# Mutating a minibinder against a bacterial response regulator

The target was a bacterial two-component system response regulator.

Target sequence: MKKILIIDDDEDIISLIKIILENESYSVIGASSGEEGIKTAIKQKPELILLDIMMPIMDGWEILKMLRTEESTRKIPVAMLTCKTDVKDKLTGLQEGAIDYITKPFSPEELIERVDKIFKILHI

Starting minibinder sequence: RDRARRRLIILATLGDLLAAAQASPAEGERFLELARAVLRVLRSRTEREPDPAERARQEREVDEYERAIEERGPDRLRPLREHGRRAYRRARQ

Every structure and binding outcome here was predicted by computation, and none was measured.

## Arg30→Tyr

The binder with Arg30→Tyr was predicted to underperform the starting design, which served as the current lead. The mutation replaced a flexible, positively charged side chain in the binder's second helix with a neutral aromatic one. Neither binder could be placed reliably on the target, so there were no contacts to explain the decline, and Arg30 was kept.

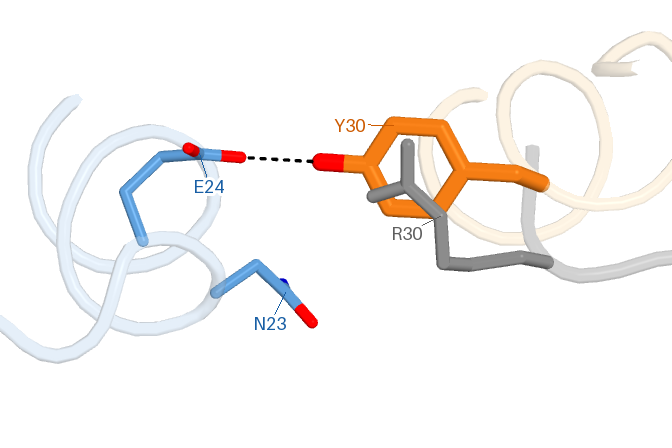
Arg30→Tyr, with the old side chain in gray, the new one in orange, and target residues Asn23 and Glu24 in blue. Here and below, any dashes link polar atoms that lie close in one sampled model; only those that persist from model to model count as bonds in the text.

## Arg48→Met

Arg48→Met was computed to be unfavorable for binding, relative to the current lead. Methionine preserved much of arginine's length at this helix 2 position but removed its charge. The binder's placement remained uncertain, leaving the cause unknown, and the mutation was dropped.

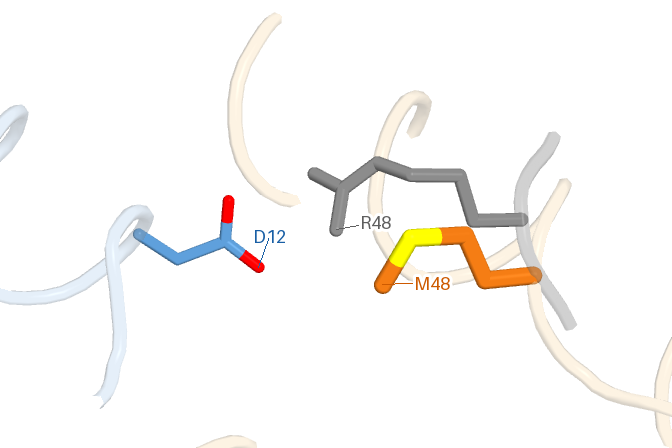
The binder's Arg48→Met mutation, shown with target Asp12.

## Val41→Ala

After Val41→Ala, the binder was expected to hold the target more loosely than the current lead did. Alanine generally suits a helix better than valine, but it offered less nonpolar surface on helix 2. Without a dependable model of either complex, that trade could not be tied to a contact. Val41 stayed.

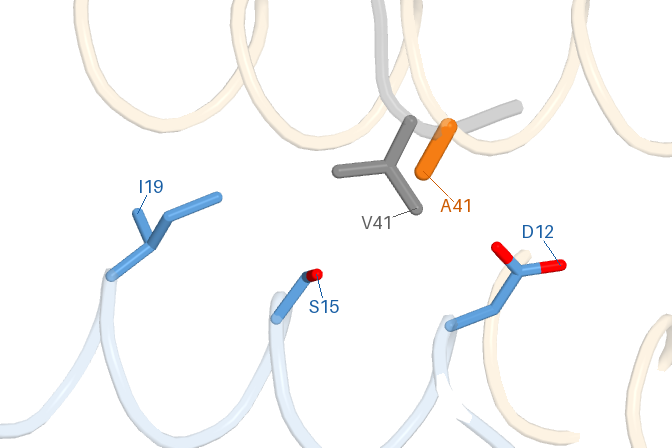
Val41→Ala on the binder, alongside target Asp12, Ser15 and Ile19.

## Arg48→Lys

Arg48→Lys, compared with the current lead, was predicted to reduce affinity for the target. Unlike methionine, lysine kept the positive charge at this helix 2 site, though on an amine rather than a broad guanidinium group. Even this conservative mutation was set aside, with no settled binding mode to explain its effect.

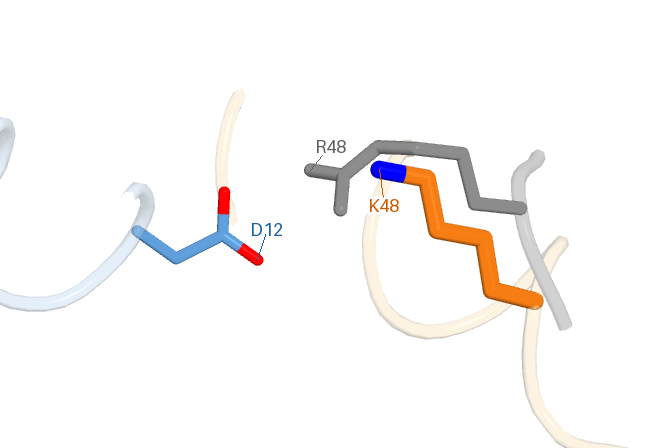
The binder's Arg48→Lys mutation, drawn with target Asp12.

## Ile9→Pro + Arg45→His

Given Ile9→Pro + Arg45→His, the binder was expected to bind worse than the current lead. Proline lacks a backbone amide hydrogen and may have disrupted helix 1, while histidine shortened a helix 2 side chain and largely removed its charge. The complex stayed poorly defined, and neither mutation could be blamed individually. Both were discarded.

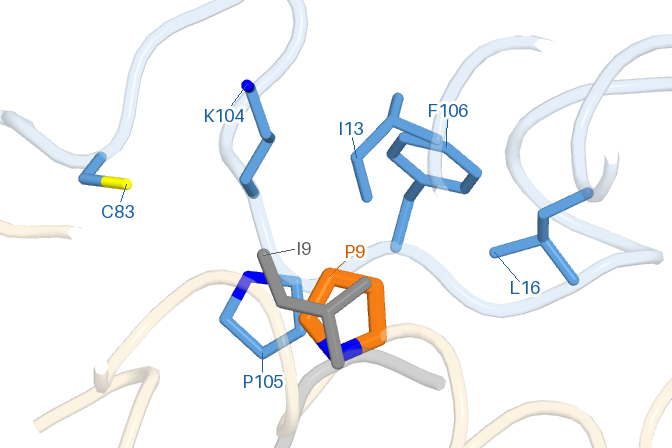
Ile9→Pro on the binder, with target Ile13, Leu16, Cys83, Lys104, Pro105 and Phe106.

## Thr13→Ile

With Thr13→Ile, the modelled association with the target seemed to deteriorate relative to the current lead. A small, hydroxyl-bearing side chain in helix 1 became larger and wholly nonpolar. No trustworthy interface emerged to show why this hurt, and the binder kept Thr13.

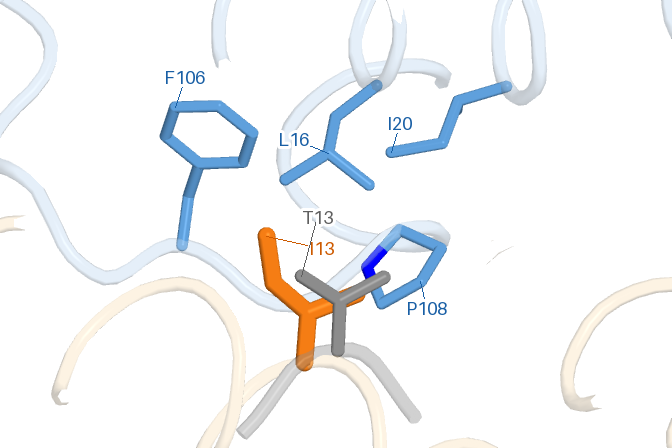
Thr13→Ile on the binder, with target Leu16, Ile20, Phe106 and Pro108.

## Ile10→Leu + Asp16→Val

The binder with Ile10→Leu + Asp16→Val fell short of the current lead in predicted binding. Both mutations lay in helix 1, one moving a side-chain branch and the other replacing an acid with a hydrophobic group. Their effects could not be separated or traced to reliable contacts, and neither was retained.

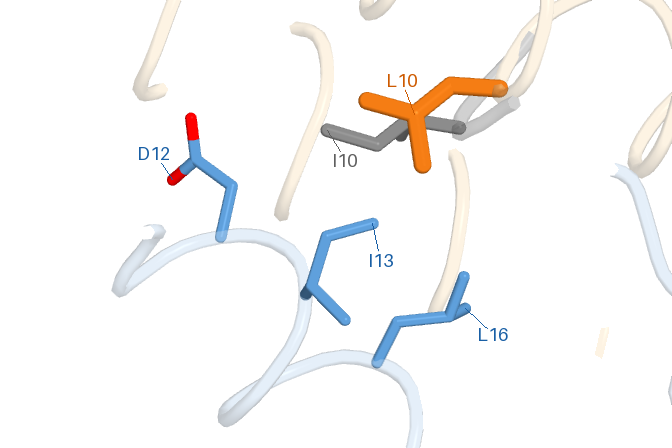
The binder's Ile10→Leu mutation, with target Asp12, Ile13 and Leu16.

## Leu34→Phe

For Leu34→Phe, the predicted effect on binding was unfavorable. This helix 2 position remained hydrophobic but acquired a bulkier, rigid ring. Where the binder sat was still unclear, so a poor fit could not be established, and the current lead stood.

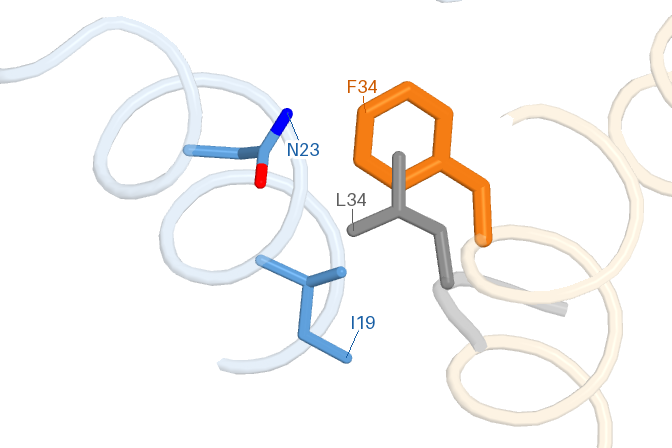
Leu34→Phe on the binder, alongside target Ile19 and Asn23.

## Arg1→Asn + Arg45→Asn

After Arg1→Asn + Arg45→Asn, the binder's modelled grip was looser than that of the current lead. The pair removed positive charge from the N-terminal loop and helix 2. That might have weakened attraction to the target's acidic residues, but no credible binding geometry was available to support the idea. Both arginines stayed.

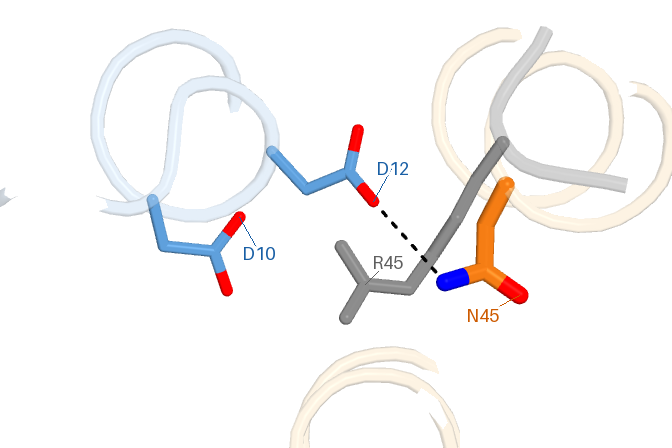
The binder's Arg45→Asn mutation, with target Asp10 and Asp12.

## Arg92→Ala

Arg92→Ala, compared with the current lead, was predicted to enhance affinity greatly. The binder now took up a well-defined position on the target, yet its new Ala92, near the end of helix 4, made no consistent contact there.

Direct contacts at this site therefore did not explain the gain. Possibly the long, charged arginine had interfered with docking, or alanine steadied the helix. This variant became the current lead, and Arg92→Ala was carried forward.

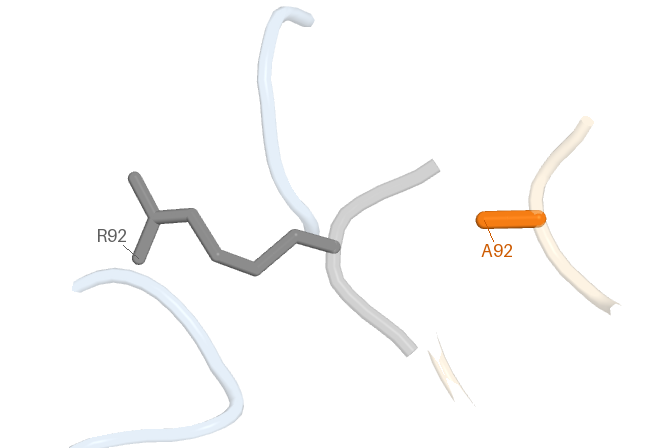
Arg92→Ala, with the previous binder superimposed on the new pose and no target residue near enough to draw.

## Arg45→Ala

Given Arg45→Ala, the binder was expected to bind far worse than the current lead. In the lead, Arg45 on helix 2 formed salt bridges with target Asp10 and Asp12 and also rested against Asp12. Alanine had neither the charge nor the reach for these interactions, and the variant lost its defined placement. The salt bridges probably helped anchor the helix, and Arg45 was kept.

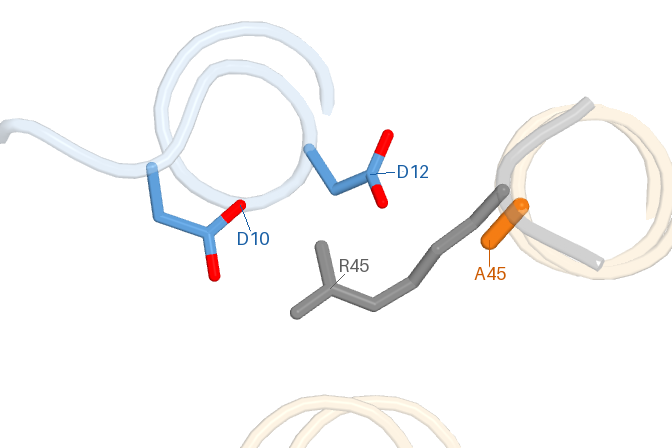
Arg45→Ala on the binder, shown with target Asp10 and Asp12.

## Val41→Ser

With Val41→Ser, the predicted association deteriorated sharply. In the current lead, Val41 on helix 2 nestled against target Asp12 and Ser15, whereas the serine variant could not be docked with confidence. Although those target residues are polar, valine's bulk may have provided a close fit that the smaller serine could not. The mutation was rejected.

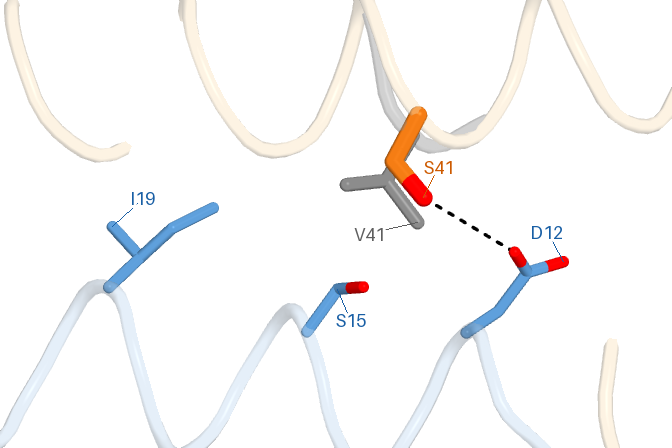
The binder's Val41→Ser mutation, with target Asp12, Ser15 and Ile19.

## Arg48→Tyr

The binder with Arg48→Tyr was predicted to underperform the current lead by a wide margin. Binder Arg48, a helical turn beyond Arg45, had formed its own salt bridge with target Asp12. Neutral tyrosine could not reproduce that pairing, and the complex became uncertain. This suggested that Arg45 alone was not enough at this acidic site, and Arg48 remained.

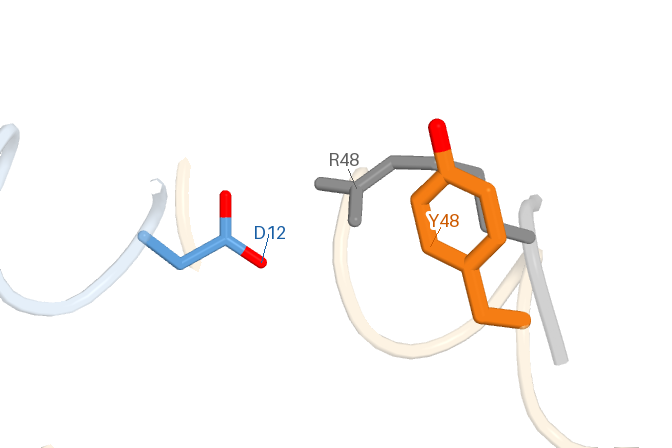
Arg48→Tyr on the binder, alongside target Asp12.

## Arg6→Leu + Leu34→His

Arg6→Leu + Leu34→His was computed to be strongly unfavorable for binding. In the current lead, Arg6 on helix 1 made salt bridges with target Asp8, Asp9 and Asp52 and lay against Asp10 and Ile13. Binder Leu34, on helix 2, touched target Ile19 and Asn23.

The variant had no reliable binding mode. Removing a charge from the acidic cluster could have been responsible, as could placing polar histidine beside target Ile19, but the pair did not distinguish these explanations. Neither mutation was kept.

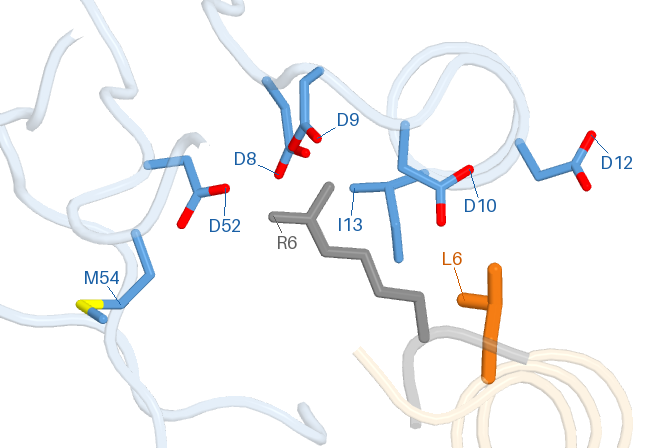
The binder's Arg6→Leu mutation, with target residues including Asp8, Asp9, Asp10, Ile13 and Asp52.

## Arg85→Glu

After Arg85→Glu, the binder was predicted to hold the target much more loosely than the current lead did. Arg85 on helix 4 had only grazed target Pro105, Phe106 and Ser107, and glutamate made no persistent contact. Elsewhere, binder Arg6 gained a salt bridge with target Asp10, and binder Ala91 met target Pro105. Binder Ile10 and Ala12 lost their contacts with target Asp12 and Pro105, respectively.

These shifts did not readily explain so large a decline. The charge reversal may have been costly against an acidic surface, or may have disturbed the binder's own helices. Arg85 was retained.

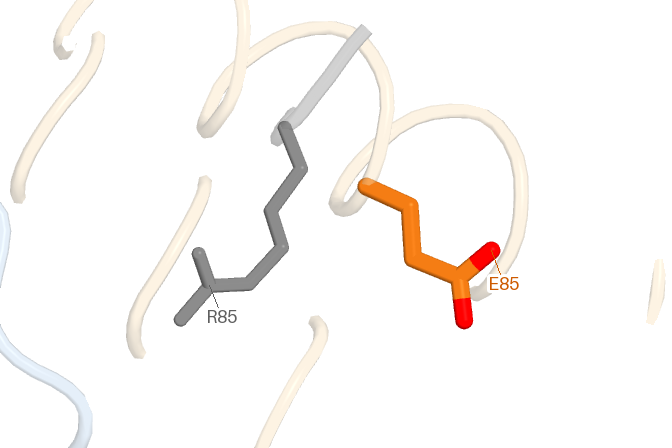
Arg85→Glu, with the previous binder overlaid on the new pose and no target residue close enough to show.

## Ala20→Leu

Ala20→Leu, compared with the current lead, was predicted to enhance affinity. Ala20 on helix 1 had made no lasting contact, while the longer leucine reached target Pro108 and Glu109. A proline ring and the methylene groups of glutamate both offer nonpolar surface, so leucine plausibly extended the hydrophobic interface. The variant became the current lead, carrying Ala20→Leu + Arg92→Ala.

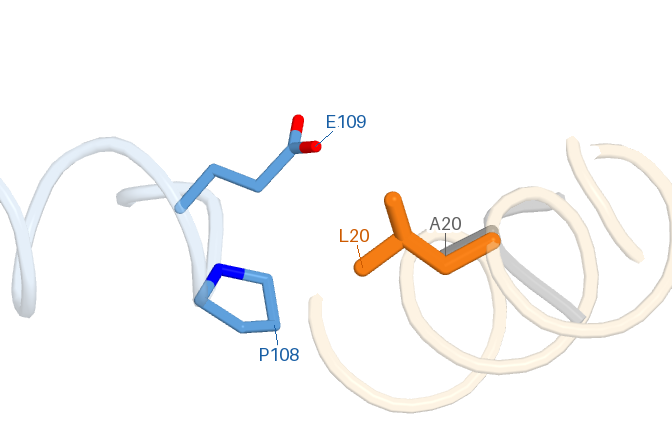
Ala20→Leu on the binder, with target Pro108 and Glu109.

## Arg6→Thr + Thr13→Val

Given Arg6→Thr + Thr13→Val, both in helix 1, the binder was expected to bind better than the current lead. Binder position 6 gave up salt bridges with target Asp9 and Asp52, but threonine formed a hydrogen bond to Asp10 and stayed against Asp10 and Ile13. Binder Val13 touched target Leu16 and Pro108, as threonine had.

In helix 4, binder Tyr88 gained contact with target Phe106, and binder Ala91 and Ala92 with target Pro105. Meanwhile, binder Ile10 lost touch with target Asp12 and Ile13, and binder Asp16 with target Ser107.

Valine resembles threonine in shape but lacks its hydroxyl, which may have suited its nonpolar neighbors. The larger isoleucine had fared worse there, although in a binder still carrying Arg92. Likewise, threonine at position 6 offered a hydrogen bond that leucine could not. Neither mutation was tested alone, so the gain belonged to the pair, and both were kept.

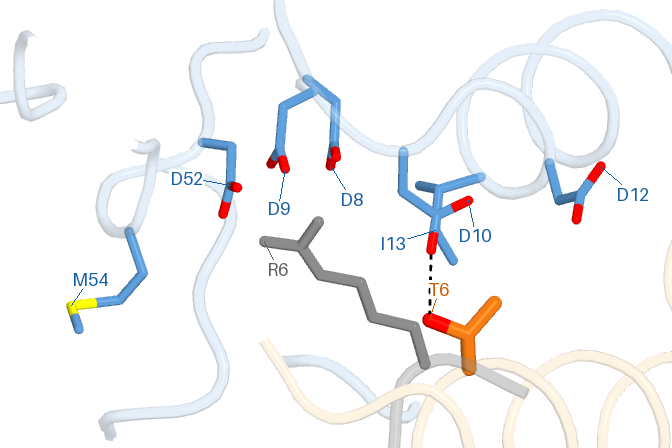
The binder's Arg6→Thr mutation, with target residues including Asp9, Asp10, Ile13 and Asp52.

## The final design

The best design combined Arg6→Thr + Thr13→Val + Ala20→Leu + Arg92→Ala. It had a confidently modelled interface and was predicted to bind far better than the starting design.

Final sequence: RDRARTRLIILAVLGDLLALAQASPAEGERFLELARAVLRVLRSRTEREPDPAERARQEREVDEYERAIEERGPDRLRPLREHGRRAYRRAAQ

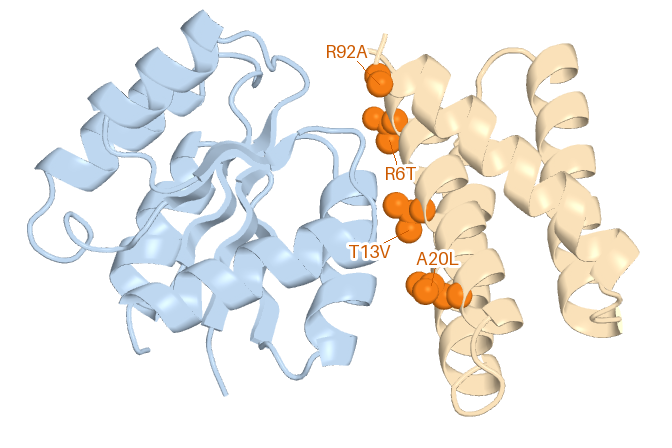
The whole final complex, with the target in pale blue, the binder in pale orange, and side chains that differ from the start as orange spheres.

## What the predictions favored against this target

The predictions favored long, positive side chains facing the target's aspartates. Binder Arg45 paired with target Asp10 and Asp12, and binder Arg48 with Asp12. In the final model, binder Arg1 also bridged to target Asp8, Asp9 and Asp52, despite the nearby positive charge of target Lys104. Binder position 6 could do without a charge when it held a hydrogen-bonding threonine, at least alongside Val13.

They also favored aliphatic side chains along the first two helices. On helix 1, binder Ile9 met target Ile13, Lys104 and Pro105, binder Val13 met Leu16 and Pro108, and binder Leu20 ended up against Glu109. On helix 2, binder Leu34, Ala37, Val38 and Val41 lined the target helix from Asp12 to Asn23, with binder Arg30 hydrogen-bonding to Asn23. On helix 4, binder Tyr88, Ala91 and Ala92 covered the target's Pro105–Phe106 loop, and alanine in place of arginine at position 92 gave the largest predicted gain.

The predictions argued against neutralizing binder Arg45 or Arg48, shrinking Val41, placing phenylalanine at position 34 or tyrosine at position 30, and reversing the charge of Arg85. Positions 85 and 92 also showed that a residue with little or no direct contact could still change predicted binding greatly.